# Fitting a nanobody to a grass squalene cyclase domain

How can a binder grip a surface where acidic and basic side chains mingle with small nonpolar ones? Charged groups need partners to make up for the water they lose, while nonpolar patches need a close fit. This is the problem posed by a site of helices and loops on a squalene cyclase C-terminal domain-containing protein from the grasses (Poaceae).

Target: MTARIRKSVLNPSETFLNIVVDHPSVECTSSALQTLAMFRELYPGYRDEEIEKCIKGGSKFIENKQRKDGAWFGSWGVCFTNGTLFAVKGLVSAGRTYENSSSIRKACSFLLSKQLSTGGWGETYPSSANAVYAGTGRPHAVNTAWAMLSLIYAGQVERDPEPLYRAAKELINMQLESGEFPQQEHVGSFNCSFYFNYGNYRNLFPIWALGEFRSRLLAEKKRNNGHD

Starting nanobody: QVQLQESGGGLEQAGDSLRLSCAASGLKLRFYQVGWFRQAPGKEREFVAYIGNVDDSTYYTNSVKGRFTISRDNAKNTVYLQMNSLKPEDTAVYYCARLRVGYYRLNPEYYAYWGQGTQVTVSS

This is the structural model for those sequences.
Amino acid sequence: MTARIRKSVLNPSETFLNIVVDHPSVECTSSALQTLAMFRELYPGYRDEEIEKCIKGGSKFIENKQRKDGAWFGSWGVCFTNGTLFAVKGLVSAGRTYENSSSIRKACSFLLSKQLSTGGWGETYPSSANAVYAGTGRPHAVNTAWAMLSLIYAGQVERDPEPLYRAAKELINMQLESGEFPQQEHVGSFNCSFYFNYGNYRNLFPIWALGEFRSRLLAEKKRNNGHD
Amino acid sequence: QVQLQESGGGLEQAGDSLRLSCAASGLKLRFYQVGWFRQAPGKEREFVAYIGNVDDSTYYTNSVKGRFTISRDNAKNTVYLQMNSLKPEDTAVYYCARLRVGYYRLNPEYYAYWGQGTQVTVSS
């Protein structure tokens, strides 16, 4: 057993250095950016020049991986919807906004161009196999939540919440009487050493996306009322 | 023990200019997005201006565009608000604050480390 097995366990104590430099991916780089940005908020002044250098380097890495259509390939989730969520979250944590970043603007354009007329997203595993976006034409609760979260982090609520209302309605309509979300087509099974069983993904991400949307809407209503 | 301190407020006449300062201790402002807000008597705190940390991009509320300029001096760890062509409607307490990671720049609920504010009064 070698260093590959130790990496396959994903040691939680190895935060930004080994994850970013050992096997750089959009997902790992994004996680490092998010962690470093939060850490710098909690501990201002502690190694903040080193942290800034890492944030700048990681941001450039993510931007360089963006495809011409505005998406990022997801290595362990289906596929461009998942990869785009990670990339957007990382870049926003680093200070990118819709207004200051062509990468964020292109990402939003990509996601909105893939929204179904019913309000959801339904990317399917051939996206991963062929490295070209493929959709079923039917909404998928996890894909819809990933696209919603990406757009929310990119400021879509504050600019134009209409696509997010349509997506939220679709997620709510998918919710079962039990309060759970349905088991649907597999969204994260590449032949990677670390794919986890996602029984809870179908409930976690839709609830998270709806909660984040509601929170941002309430905050936006307060700002608009204060504007009057 | 992070602190932002506004200064430079005062009593001015319509058409005058004034420059506000937001000096920081306990953090380096160049790493953060910074906003100016104002609160007139009996009103909610409202967004005025913003400066980003990536490329010093700026954004202004419509009522101050062309009159106010936000800038940053990293050597002094200070953000400025240059207010030209002042109007009585600009009368308010002005606050600076740092935007929290991952939030939208216009909403005061997304900001932290609010200073005590500096009063600007513009007589007609």

All structures and outcomes here are model predictions, not measurements. Numbering is sequential along each chain, not by an antibody scheme. Every mutation is in the binder, and each mutant is made from and compared with the reference, the best design so far.

## Mutant 1

What does V101→L do in CDR3? Predicted affinity is far lower. V101 sits against the target's A37, E41 and S93, with a backbone hydrogen bond to E41, whereas the mutant has no reliable pose. Leucine is longer and branches farther out, so it may not fit this space.

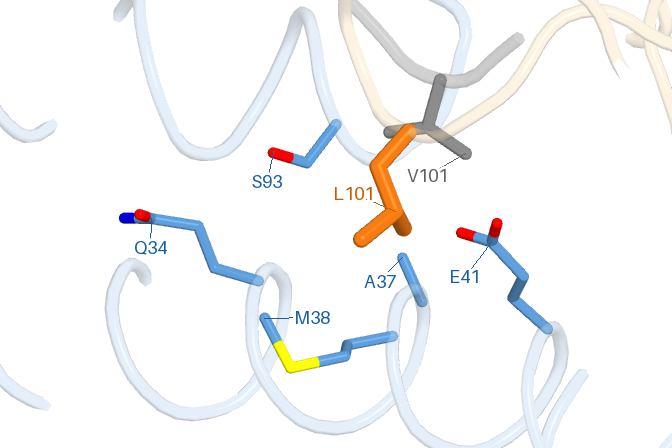
V101→L beside target A37, E41 and S93, with the old side chain gray, the new one orange and target residues blue. Dashes in these pictures mark polar contacts in a single prediction; only those that persist from model to model count as bonds in the text.

## Mutant 2

How do L27→I and F31→Y in CDR1 fare with Y104→M in CDR3? The mutant underperforms badly in silico. In the reference, L27 grazes target P44, F31 lies against target R40, D48, E49 and E52, and Y104 meets target E158. The mutant cannot be placed confidently, and no single mutation can be blamed.

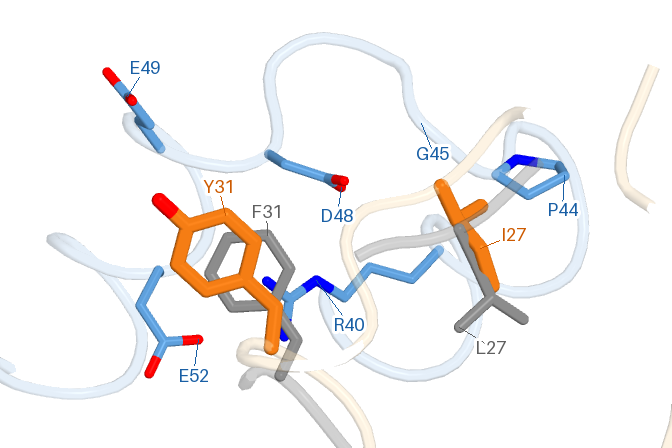
F31→Y and L27→I near target R40, P44, D48, E49 and E52.

## Mutant 3

What if F31→Y comes with V101→I and Y104→L? The modelled interface deteriorates sharply, and no dependable pose remains. Isoleucine adds bulk beside target A37 and S93, while leucine removes the ring beside target E158. Either could matter, as could the hydroxyl added at 31.

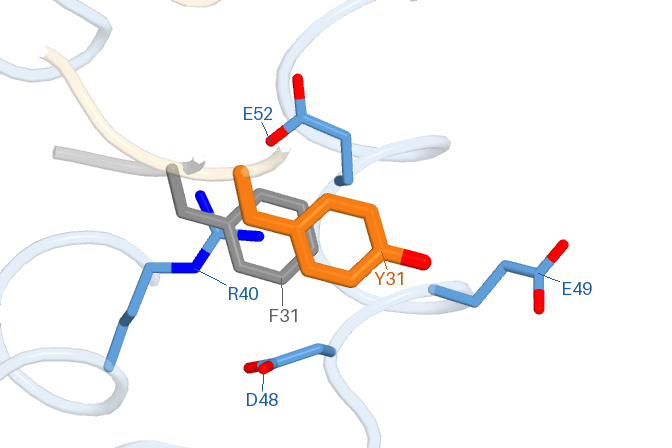
F31→Y among target R40, D48, E49 and E52.

## Mutant 4

What follows from L29→F in CDR1? Predicted affinity is much lower, with no trustworthy pose. L29 has no lasting target contact, so contacts do not explain this. A bulkier ring may distort the loop from within.

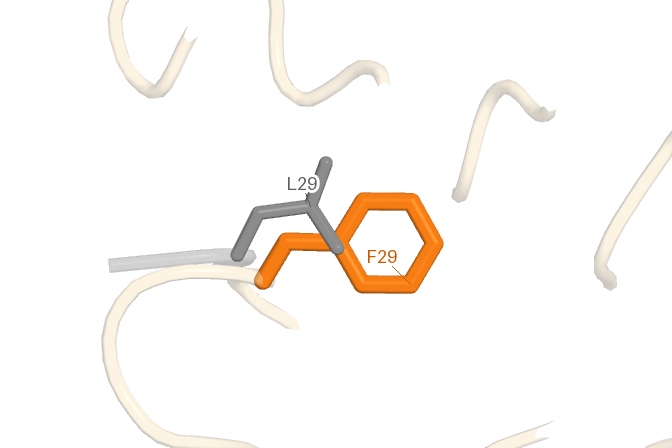
L29→F, with no target residue close enough to be drawn.

## Mutant 5

How does V54→W affect CDR2? This mutant underperforms heavily in silico. V54 rests on the target loop at G95 and R96, but with tryptophan the model settles on no pose. The indole is plausibly too large to sit so near the target's backbone.

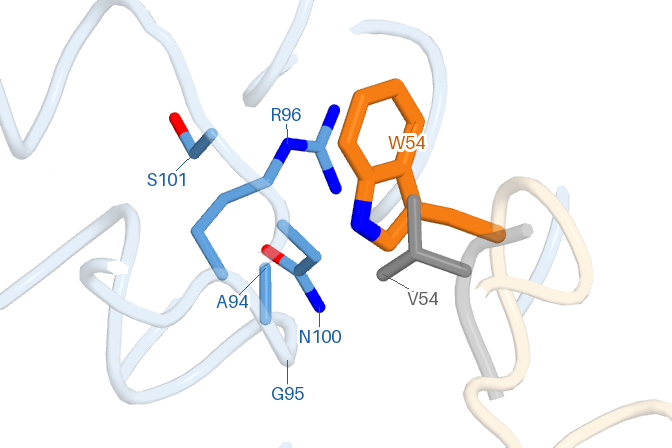
V54→W beside target A94, G95 and R96.

## Mutant 6

What do Y103→M, N107→M and Y110→R do together in CDR3? The modelled interface improves, and this mutant becomes the reference. N107 touches target A219 and hydrogen-bonds to its backbone; the longer, nonpolar M107 gives up that bond but spreads over target S215, R216 and A219. Positions 103 and 110 lose their faint contacts, while binder Y59 gains target E158 and R223. Broader packing may help, but no mutation is isolated.

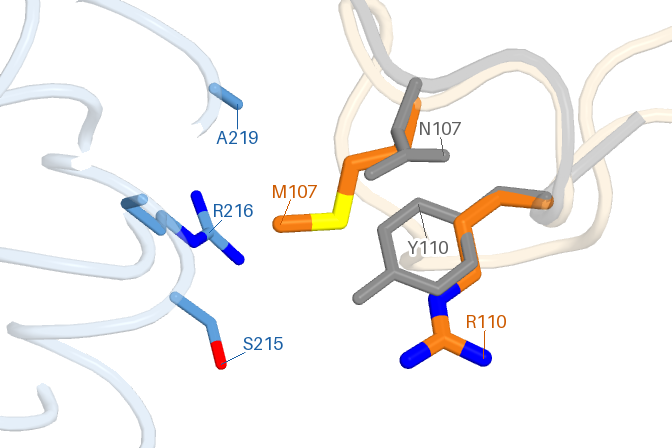
N107→M and Y110→R near target S215, R216 and A219, with the old binder laid onto the new pose.

## Mutant 7

Where do G102→F, R105→Y and M107→H take CDR3? Predicted affinity is higher, and all three pass into the new reference.

G102 only brushes target V92 and S93. F102 reaches target Q34, M38, K89 and S93, apparently filling vacant space, and its backbone hydrogen-bonds to target R216. Y105 trades arginine's salt bridges with target E99 and E158 for packing and a hydrogen bond at E99. H107 lies against target E158, A219 and R223 and hydrogen-bonds to target E220. CDR2 contacts also rearrange, so credit cannot be apportioned.

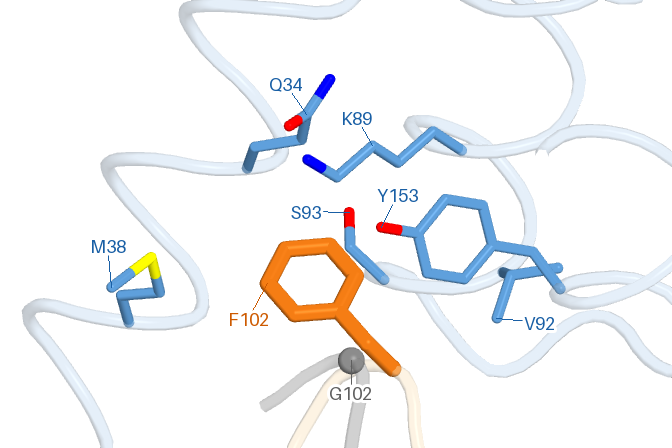
G102→F among target Q34, M38, K89, S93 and Y153.

## Mutant 8

What comes of Y32→R, N53→W and F102→K, one in each CDR? The modelled interface deteriorates severely, leaving no credible pose. In the reference, Y32 and N53 hydrogen-bond to the target backbone at R40 and A94, respectively. Replacing them may break those bonds, and K102 would put a positive charge near target M38 and K89. Any of these could contribute.

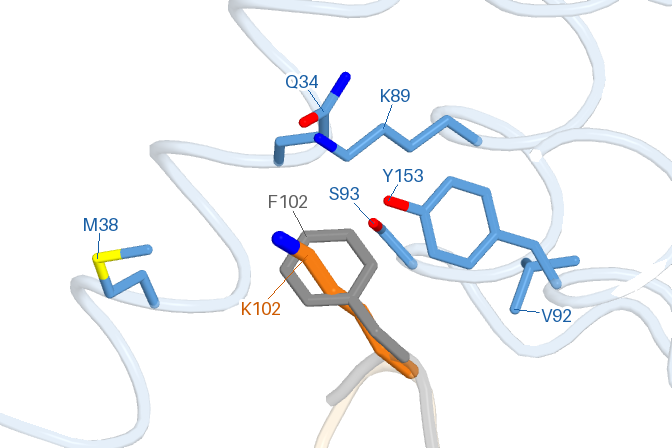
F102→K among target Q34, M38, K89 and S93.

## Mutant 9

What happens when H107→N restores the starting residue? Predicted affinity is far lower. Asparagine only skims target E158, A219, E220 and R223, losing histidine's packing and its hydrogen bond to E220. Elsewhere, new polar contacts form, but binder R110 approaches the like-charged target R216. This single mutation suggests that histidine's reach and polar ring both matter here.

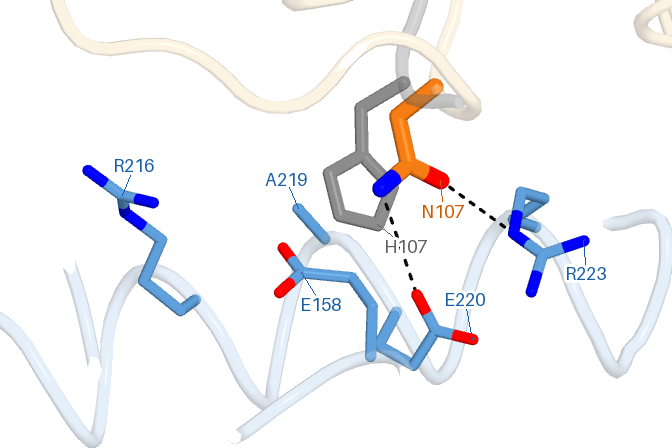
H107→N near target E158, A219, E220 and R223.

## Mutant 10

How does the combination of G26→Y and F31→L in CDR1 with S57→K in CDR2 perform? It falls far below the reference in silico and yields no reliable pose. G26 lightly touches target P44, F31 covers the patch around target R40 and D48, and S57 hydrogen-bonds to target N100. Crowding at 26 or 57 and loss of the flat ring at 31 are all possible causes.

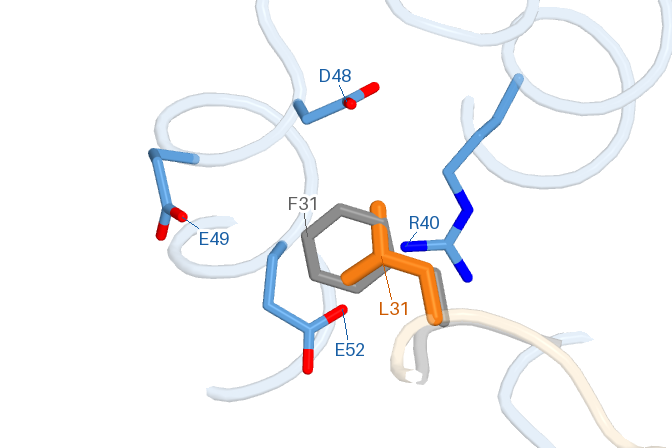
F31→L beside target R40, D48, E49 and E52.

## Mutant 11

What does returning to tyrosine through R110→Y do in CDR3? It outperforms the reference in silico and replaces it. Arginine's hydrogen bond to target S215 gives way to ring packing on target R216 and A219. Binder Y104 also gains a hydrogen bond to target E99, and binder E109 reaches A219. A neutral ring probably suits the neighbourhood of R216 better than another positive charge.

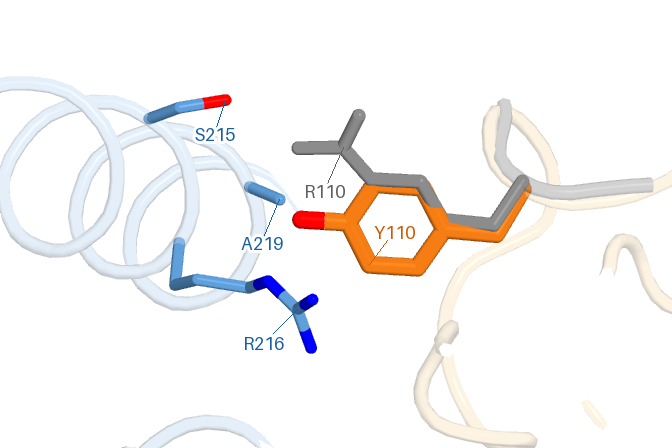
R110→Y beside target S215, R216 and A219.

## Mutant 12

What is the effect of Y110→F? Predicted affinity is essentially unchanged, and the reference keeps tyrosine. Phenylalanine lies against the same target R216 and A219, suggesting that the ring does the work and the hydroxyl is dispensable.

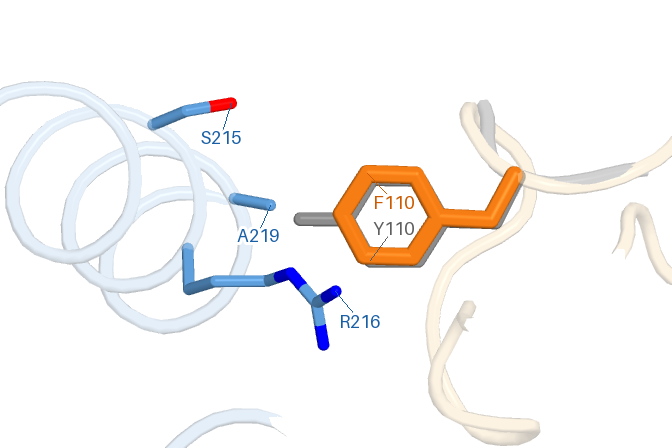
Y110→F beside target S215, R216 and A219.

## Mutant 13

How do Y50→I and Y59→H in CDR2 combine with E109→D in CDR3? The modelled interface deteriorates. Position 50 loses its light touch on target G95 and T97. H59 still meets target E99 but lacks tyrosine's hydrogen bonds to target T97 and N100. D109 exchanges packing on target A219 for a salt bridge with target K222, which apparently cannot offset the losses.

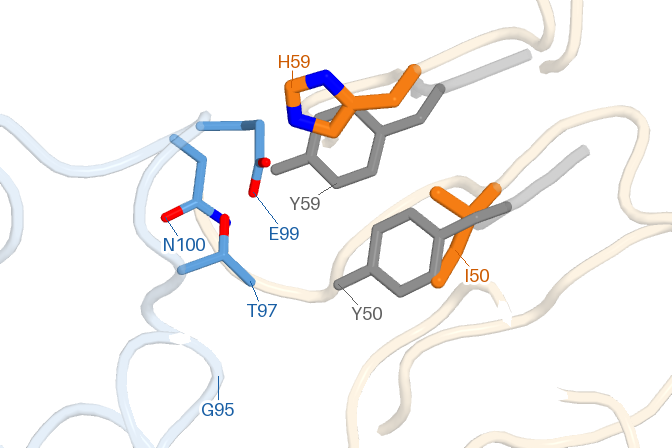
Y59→H and Y50→I near target G95, T97, E99 and N100.

## Mutant 14

What does V54→Q do in CDR2? Predicted affinity is lower. Glutamine keeps contact with target R96 and adds a hydrogen bond to the backbone of target A94, but loses the packing on target G95. Together with the tryptophan mutant, this suggests that the spot favors a compact nonpolar side chain.

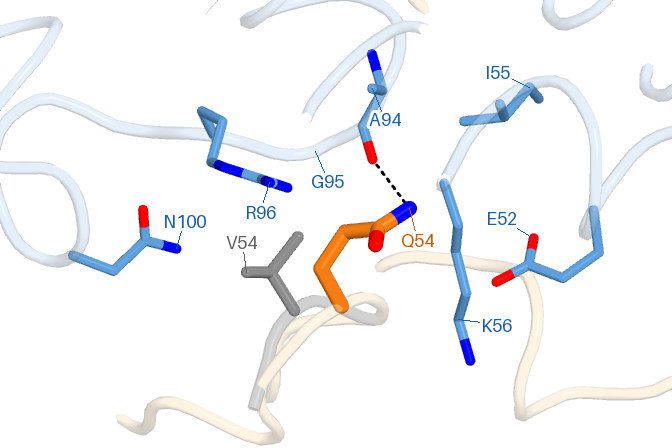
V54→Q near target A94, G95 and R96.

## Mutant 15

How does F31→Y behave alone? It performs about as well as the reference in silico and is not kept. The ring stays on target R40, D48 and E52, with a backbone hydrogen bond to R40, but leaves target E49. Binder K28 loses its salt bridges, and Y104 its hydrogen bond to target E99. This tolerance points to the accompanying mutations in mutants 2 and 3, although their background differs.

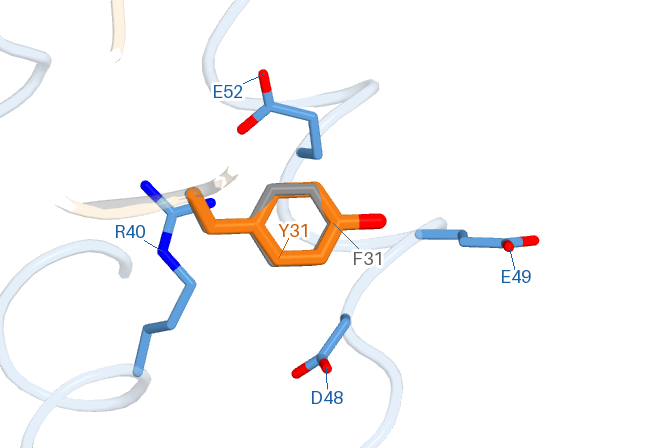
F31→Y against target R40, D48, E49 and E52.

## Mutant 16

What results from S57→T in CDR2 with L106→D and H107→Y in CDR3? The mutant underperforms by a wide margin in silico. T57 touches target N100 without serine's hydrogen bond. D106 swaps packing on target R223 for a salt bridge. Y107 meets target A219, K222 and R223 but loses E158 and the bond to E220, and binder Y105 loses its bond to target E99. The loss at 107 echoes mutant 9, though it is not isolated here.

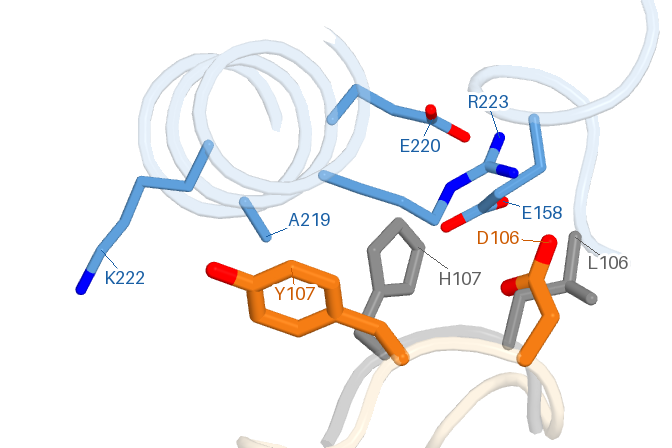
H107→Y and L106→D near target E158, A219, E220, K222 and R223.

## Mutant 17

What do R100→K, Y104→F and L106→I do in CDR3? The modelled interface deteriorates. Position 100 still just grazes target E41, and I106 stays against target R223. F104 keeps its packing on target G155 and E158 but has no hydroxyl for target E99. That bond also vanishes in mutant 15 with no clear cost, so the contacts explain little.

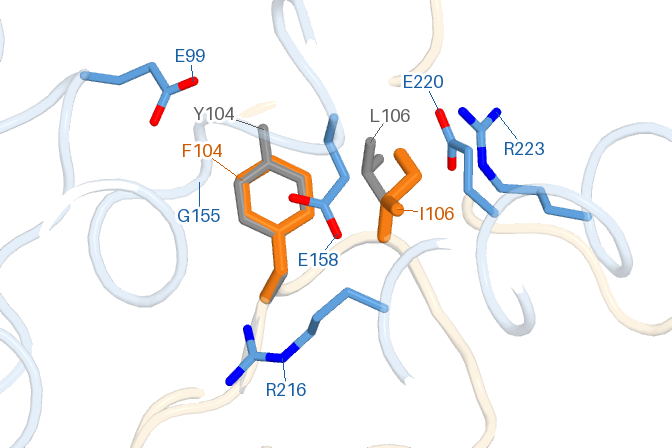
Y104→F and L106→I near target E99, G155, E158 and R223.

## The best design

Mutant 11 is the best overall, with a confidently modelled interface and much higher predicted affinity than the start. Its net mutations are G102→F, Y103→M, R105→Y and N107→H.

Final nanobody: QVQLQESGGGLEQAGDSLRLSCAASGLKLRFYQVGWFRQAPGKEREFVAYIGNVDDSTYYTNSVKGRFTISRDNAKNTVYLQMNSLKPEDTAVYYCARLRVFMYYLHPEYYAYWGQGTQVTVSS

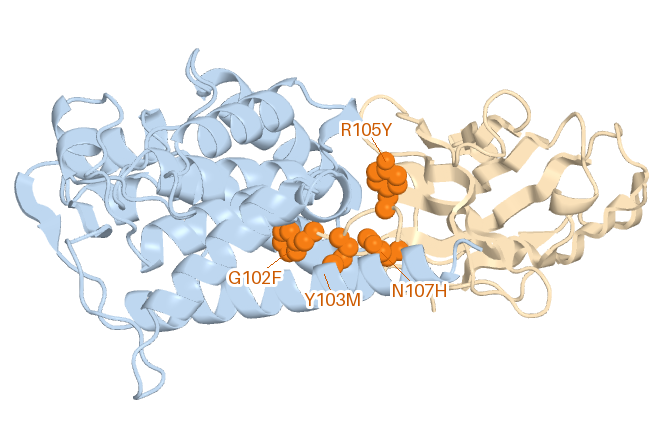
The final complex, with the target pale blue, the binder pale orange and side chains that differ from the start as orange spheres.

## What this target wants from a binder

The predictions favor a CDR3 that pairs close packing with well-placed polar groups. Single mutations support valine at 101 against target A37, E41 and S93, histidine at 107 by target E220, and tyrosine or phenylalanine at 110 over target R216 and A219. With less direct evidence, they favor F102 near target M38, Y104 and Y105 by target E99, L106 on target R223, and R98 paired with target E41.

In CDR1, the favored design has an aromatic ring at 31, Y32 against target R40, and basic K28 and R30 facing the target's acidic D48/E49 patch. In CDR2, it has compact V54 on target G95 and R96, with N53, S57 and Y59 hydrogen-bonding to the same target loop and its neighbours.

The predictions argue against extra bulk at binder positions 29, 54 and 101, asparagine at 107 and arginine at 110. They also caution against giving up packing merely to gain a hydrogen bond or salt bridge.